# Shaping a Helical Minibinder Against a DUF4268 Protein

The target was a DUF4268 domain-containing protein from Bacillaceae: MREEKYVKLFLKAVSNKINAETDYTANYNGSRDYFVGYQFLKMNWRFVFVYKKYHHAELFIESYQTEFADKIQSVFDLYKANIELLVGHKLHIVPGLKNRSLIRLMIKLDYQDSELSLDERVEEYVGIFKKFKSSLELLFKFSD

The starting design was an 81-residue minibinder: HKSADQIQIETLIKDVKEAEKNNNKTIKLLEKLLKSGALKSGKARKKAKKLLKEAKGNPKTFKNYIKIAEKIKKKIKKLDQ

The two are predicted to dock like this:
Amino acid sequence: MREEKYVKLFLKAVSNKINAETDYTANYNGSRDYFVGYQFLKMNWRFVFVYKKYHHAELFIESYQTEFADKIQSVFDLYKANIELLVGHKLHIVPGLKNRSLIRLMIKLDYQDSELSLDERVEEYVGIFKKFKSSLELLFKFSD
Amino acid sequence: HKSADQIQIETLIKDVKEAEKNNNKTIKLLEKLLKSGALKSGKARKKAKKLLKEAKGNPKTFKNYIKIAEKIKKKIKKLDQ
Repeated sequence: MREEKYVKLFLKAVSNKINAETDYTANYNGSRDYFVGYQFLKMNWRFVFVYKKYHHAELFIESYQTEFADKIQSVFDLYKANIELLVGHKLHIVPGLKNRSLIRLMIKLDYQDSELSLDERVEEYVGIFKKFKSSLELLFKFSD
Repeated sequence: HKSADQIQIETLIKDVKEAEKNNNKTIKLLEKLLKSGALKSGKARKKAKKLLKEAKGNPKTFKNYIKIAEKIKKKIKKLDQ
């Protein structure tokens, strides 16, 4: 299977599974190696779902708001290790696109040389998203 | 009648405890590999020792996360009244 077709099949399956199994809406239109979900917590914060060629996947939350950057930095400083242990992957703070000082809170998954099938990768990726999203919701709503 | 927030925090606590259980299995596996002499390469033994040290440090973080989650659970319970 061509890598471009694999990328699109993966992201479509991720989109379908997120929309079917969570209260979060994120629609894949089939044209890119990423897609963007709807607003998170009634803020201009959005999850982004990425599956690049050579099977490098990313999952991150981002915003253009400076208040987001402060909040994400606080979550990272206080809860990085906790979230990493829950999701089983490292958590990264990454600068956003060049036009603004956007901060991204990112999980990276490397499926190069993985023996997992496409469906198994989708299941793992969405499982990680659910834990990540739930963690952030609870911390943002209820932590002092 | 549990609220959506209550279901969510209980699921988080369950997931953290499952991750803790898996970490304990990893510790036991790495200890067995190192004791058995199955890792003949010095590189492989060094990697296993590093991973074991990291895994042995994780229980403190899991206990802290459960403590944080239990505090959030209490707050949700008060708000649901």

The site was largely helical. Target residues L85, L86, L138 and F142 offered a hydrophobic surface, accompanied by polar N82, S134 and S135 and charged K131, E137, K141 and D144. The binder's first helix lay mainly along the target stretch from K131 to F142. Its second helix met the stretch from Y79 to L86 and extended to F142 and D144.

All structures here were computer models, and each effect on binding was predicted from them rather than measured. Every design added a single mutation to the parent, meaning the best design up to that point.

## Polar contacts and the hydrophobic surface

The first design changed Q to L at position 8, in the binder's first helix. Q8 had hydrogen-bonded to target S134 and E137 and rested against L138. The modelled interface deteriorated, and the parent was kept. The variant could not be placed reliably on the target, so its contacts were unknown. Leucine's branched shape may have fitted too poorly to compensate for the missing hydrogen bonds.

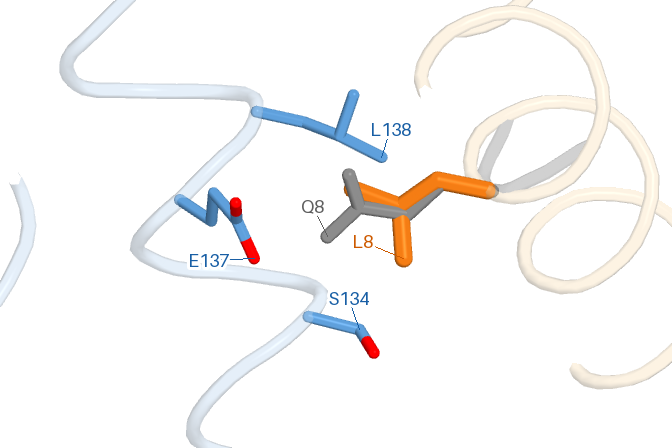
Q to L at position 8 beside target S134, E137 and L138, with the old side chain in gray, the new one in orange and target residues in blue. Here and below, any dashes link polar atoms that lie close in one sampled model; only those that persist from model to model count as bonds in the text.

In the second helix, Y to F at position 65 altered a residue that lay against target N82 and L86 and hydrogen-bonded to S135. This improved the modelled interface, and the design became the parent. F65 still met N82 and L86, without the bond to S135. The ring was probably the useful part, while the hydroxyl may have cost more to remove from water than its hydrogen bond repaid.

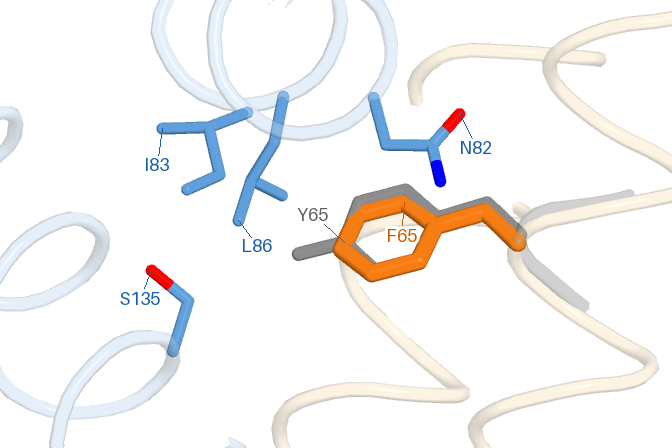
Y to F at position 65, with target N82, I83, L86 and S135.

Farther along that helix, I to V at position 76 shortened a side chain touching target F142. The modelled interface deteriorated sharply, so I76 stayed. No dependable arrangement of the complex emerged. Valine is only one carbon smaller than isoleucine, which suggests that contact with F142 required the full reach of the original residue.

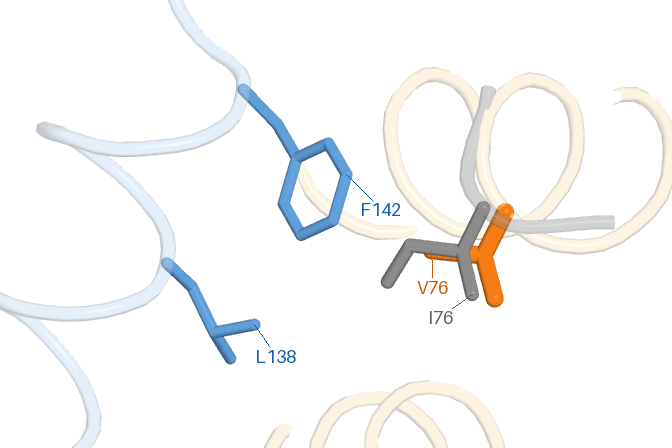
I to V at position 76, with target L138 and F142.

The next mutation was T to Y at position 61, where the second helix nestled against target A81, N82 and L85. The result was a poorer modelled interface, and the mutation was dropped. Y61 touched A81 and L85 but not N82, and distant binder K75 stopped packing against target F142. The bulky ring may have shifted the helix away from a fit that compact threonine allowed.

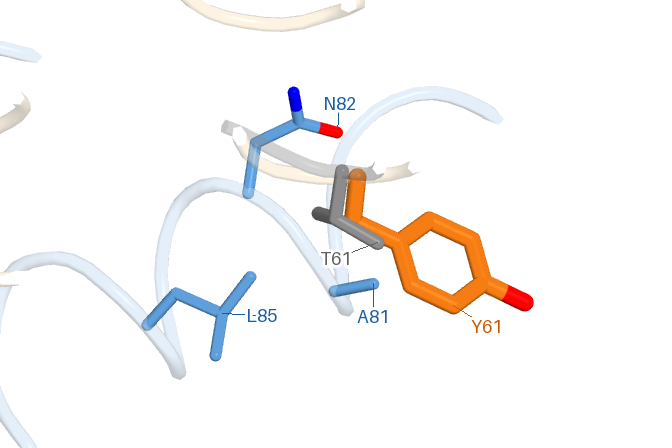
T to Y at position 61, with target A81, N82 and L85.

## Along the first helix

Another design changed Q to M at position 8. In the parent, which now carried F65, Q8 hydrogen-bonded to target E137 and touched L138. The modelled interface improved, and M8 was carried forward.

Methionine settled against target S134 and F142. Binder L12 gained contact with S134, and binder F65 and I68 with target L138. Meanwhile, binder I9 left L138, and binder N64 lost a hydrogen bond to target N82. A flexible, unbranched chain plausibly followed this surface better than leucine could, although the two mutations were tested in different parents.

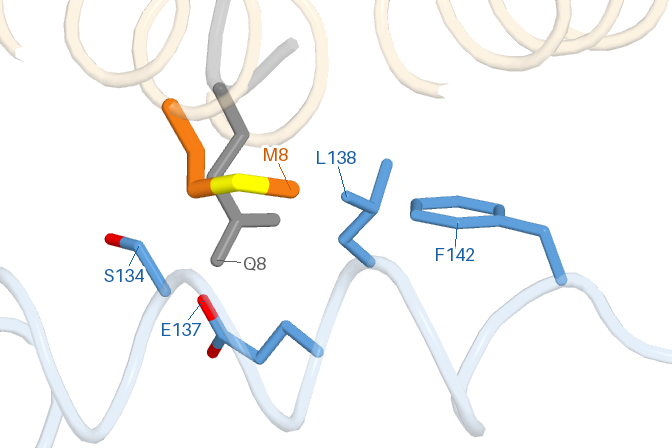
Q to M at position 8, with target S134, E137, L138 and F142.

L to A at position 33 trimmed a first-helix residue that had no consistent contact with the target. The modelled interface was essentially unchanged, and the parent was retained. Alanine made no lasting contact either, so this position probably contributed little to recognition.

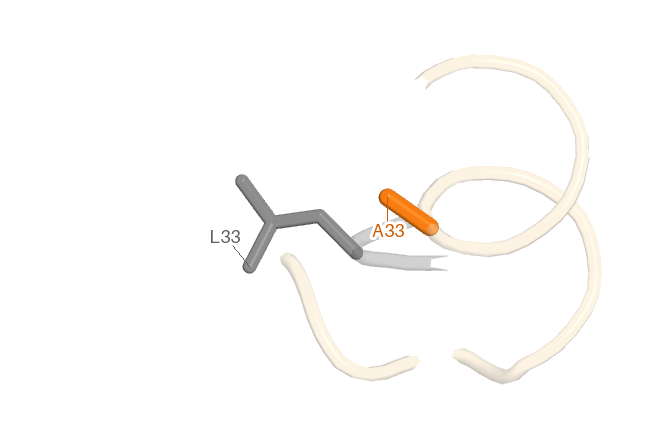
L to A at position 33, with no target residue near enough to draw.

Near the start of the helix, D to E at position 5 lengthened an acidic residue that formed a salt bridge with target K141 and leaned on F142. A large deterioration of the modelled interface followed, and D5 was kept. The variant had no trustworthy bound position. Since the charge was preserved, geometry was the likely cause: an extra methylene could have misplaced the carboxylate or crowded F142.

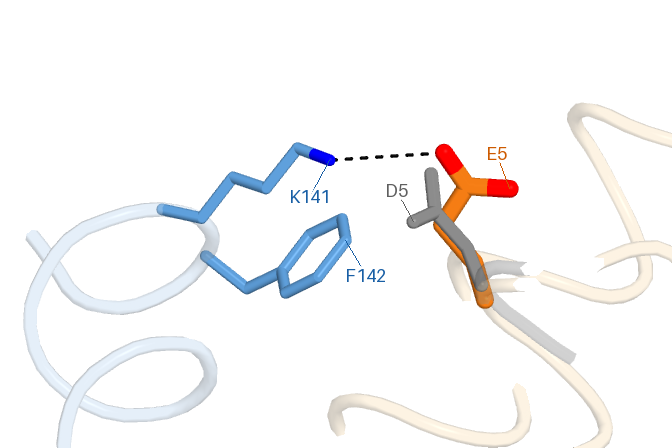
D to E at position 5, with target K141 and F142.

## Facing target L86, L138 and F142

In the second helix, A to T at position 69 replaced a small residue touching target L138. The modelled interface held about level, and threonine was not adopted. T69 had no persistent target contact. Binder M8 and I9 gained contact with L138, while binder F65 lost it. M8 also left target F142, binder L12 left target S134, and binder D5 approached the similarly charged target E137. These gains and losses may have cancelled out.

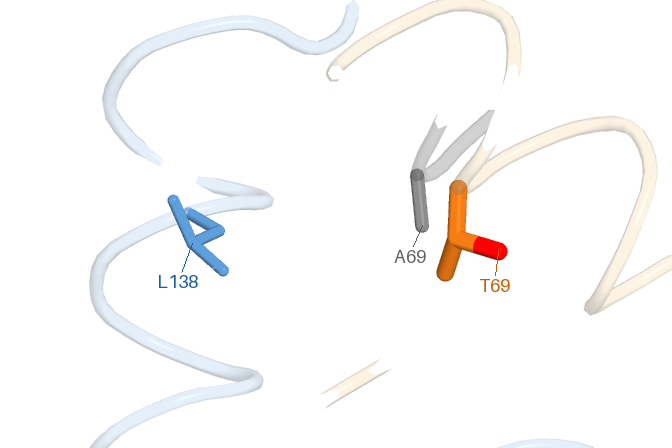
A to T at position 69, with target L138.

F to L at position 65 exchanged the ring lying against target N82, L86 and L138 for a smaller aliphatic group. The modelled interface deteriorated greatly, leaving the parent in place. No convincing docked arrangement was found. Hydrophobic character alone was apparently insufficient here, perhaps because a broad, flat ring was needed to span these target residues.

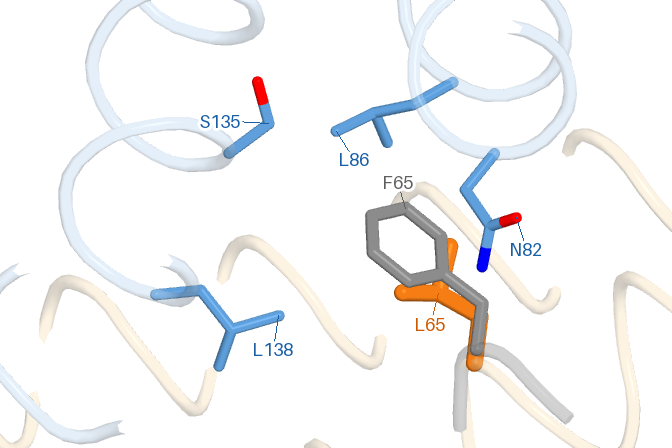
F to L at position 65, with target N82, L86, S135 and L138.

Toward the end of the second helix came K to A at position 75. The lysine had lain against target F142 and hydrogen-bonded to its backbone. With alanine, the modelled interface was much worse, and the mutation was discarded. The binder's placement became uncertain. A methyl group was presumably too short to replace either interaction with F142.

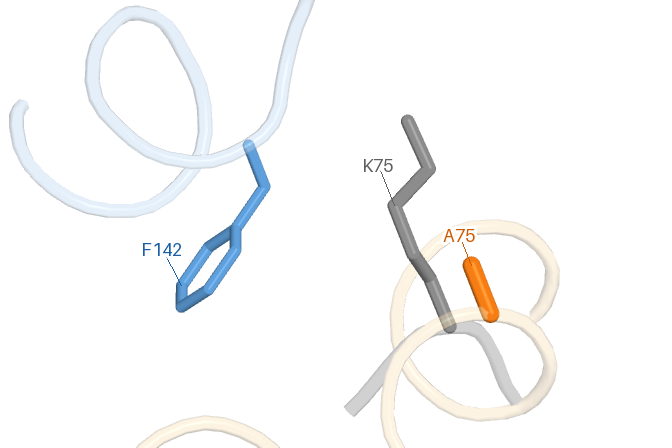
K to A at position 75, with target F142.

K to Y at position 75 put an aromatic residue in place of the same lysine, with its packing and backbone hydrogen bond at target F142. The modelled interface neither improved nor deteriorated appreciably, so K75 remained. Y75 rested against F142 without the hydrogen bond. This suggested that neither the bond nor the positive charge was essential if the side chain still packed there.

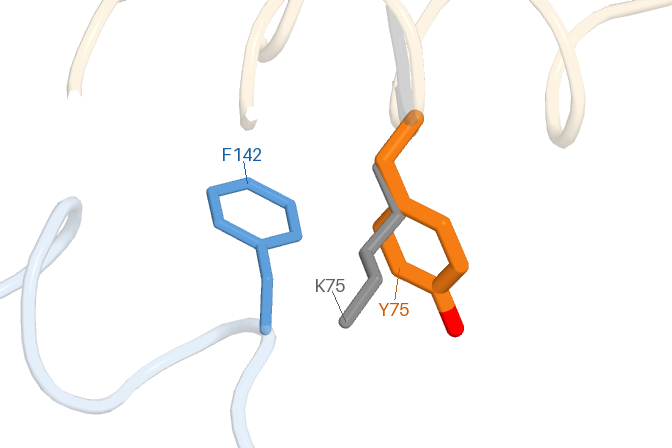
K to Y at position 75, with target F142.

The next design changed K to I at position 75, again replacing the lysine that touched target F142 and bonded to its backbone. Here the modelled interface deteriorated severely, and the parent stood. I75 made no sustained target contact, and binder I68 lost its contact with target L138. Taken together, the variants pointed to reach: lysine and tyrosine extended to F142, whereas alanine and the beta-branched isoleucine apparently could not.

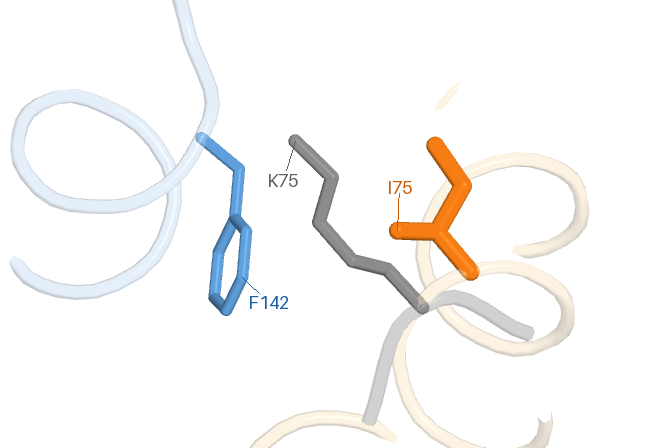
K to I at position 75, with target F142.

Back in the first helix, L to Y at position 12 enlarged a residue seated among target L86, S134 and L138. The modelled interface suffered a major deterioration, so L12 was retained. The complex could not be modelled with confidence. Tyrosine may have been too bulky for this space, or may have buried its hydroxyl without a partner.

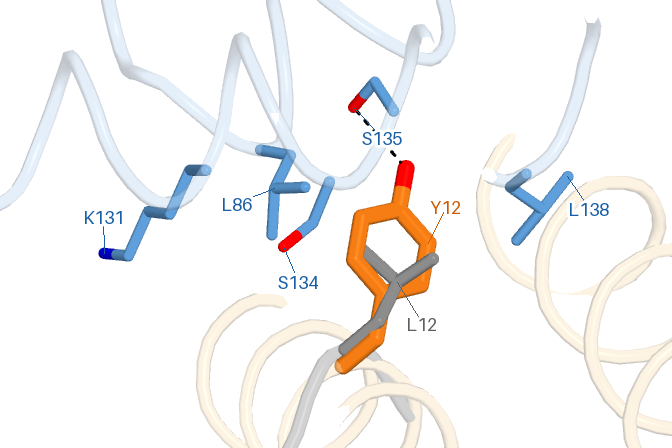
L to Y at position 12, with target L86, K131, S134, S135 and L138.

F to V at position 65 substituted a small branched residue for the second-helix ring contacting target N82, L86 and L138. The modelled interface deteriorated steeply, and F65 stayed. As with leucine, no reliable binding geometry emerged. The two results supported the inference that this position needed the size and shape of an aromatic ring.

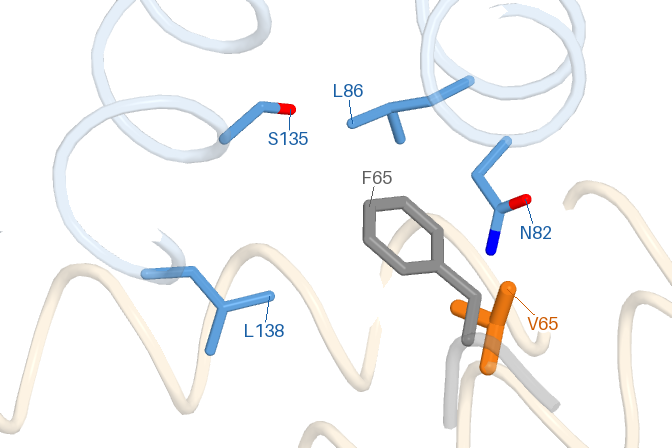
F to V at position 65, with the variant laid onto the earlier design's pose beside target N82, L86, S135 and L138.

A to L at position 69 enlarged the second-helix alanine that touched target L138. The modelled interface improved, making this design the new parent. Yet L69 itself had no steady contact with the target. Binder M8 and I9 gained contact with L138, while binder F65 and I68 lost it. M8 also left target F142, and binder D5 drew near the like charge of target E137.

Threonine had caused similar shifts without an improvement, so the contacts did not explain the result. Leucine favors helices more than threonine does and might have filled space within the binder better than alanine, but that remained conjecture.

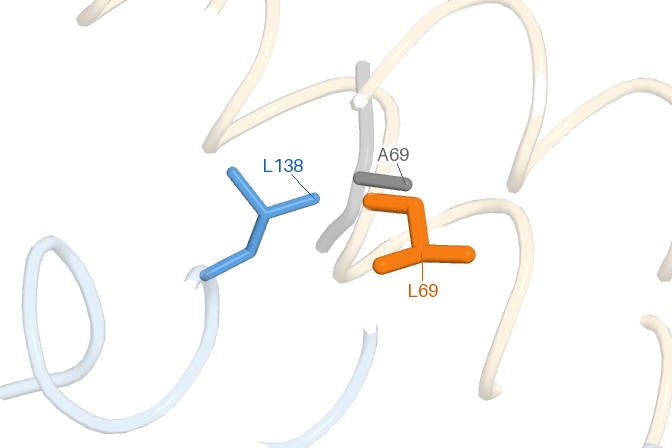
A to L at position 69, with target L138.

## Outside the contact surface

K to I at position 77 removed a charge from a second-helix residue with no regular target partner. The modelled interface stayed much the same, and the mutation was not kept. I77 also lacked a stable contact, probably because this position, unlike its neighbors 75 and 76, faced away from the target.

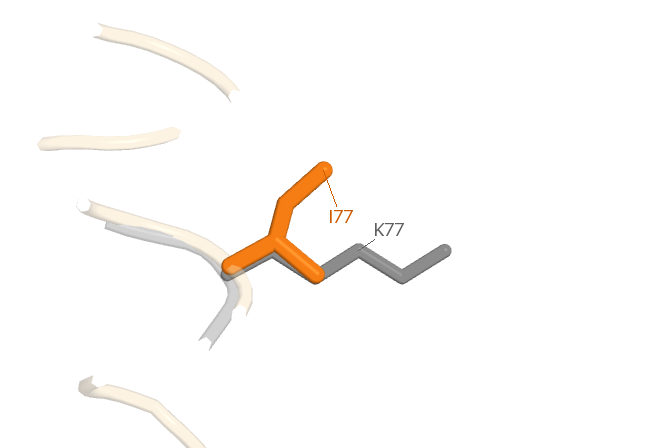
K to I at position 77, with no target residue near enough to draw.

L to E at position 29 introduced a charge in the first helix, where leucine had made no lasting target contact. There was little change in the modelled interface, and the parent was retained. E29 found no steady partner either. Binder L12 gained contact with target S135, apparently to little effect.

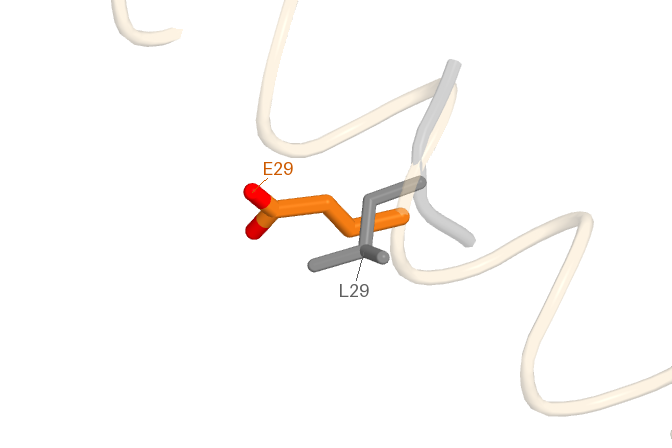
L to E at position 29, with no target residue close enough to appear.

## The interface as a whole

The best design combined Y to F at position 65, Q to M at position 8 and A to L at position 69. Its modelled interface was greatly improved over the starting one and was predicted with confidence.

Its sequence was: HKSADQIMIETLIKDVKEAEKNNNKTIKLLEKLLKSGALKSGKARKKAKKLLKEAKGNPKTFKNFIKILEKIKKKIKKLDQ

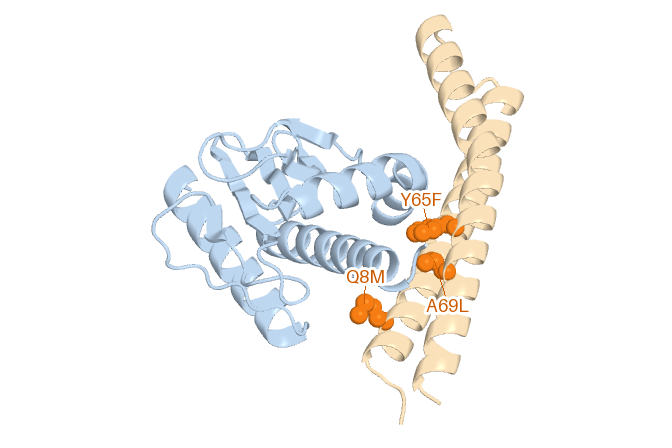
The whole final complex, with the target in pale blue, the binder in pale orange and side chains that differ from the start as orange spheres.

The predictions favored closely fitted hydrophobic side chains over the target surface around L86 and L138. On the binder, this meant flexible methionine at position 8, finally against target S134, E137 and L138; leucine at 12, between target L86 and L138; and phenylalanine at 65, against target N82 and L86. Compact threonine was preferred to tyrosine at 61. Leucine was favored at 69, although its benefit appeared indirect.

Around target F142, the predictions favored side chains of suitable length. These were aspartate at binder position 5, which also paired with target K141; isoleucine at 76; and a far-reaching residue, lysine or tyrosine, at 75. Binder I72 and L79 also touched F142 but were never varied. The mutations tried at noncontacting positions 29, 33 and 77 made little difference.

The models disfavored leucine at binder position 8, tyrosine at 12 or 61, smaller aliphatic residues at 65, and shorter side chains at 75 or 76. They also disfavored glutamate at 5, suggesting that a replacement on this surface had to preserve fit as well as chemical class.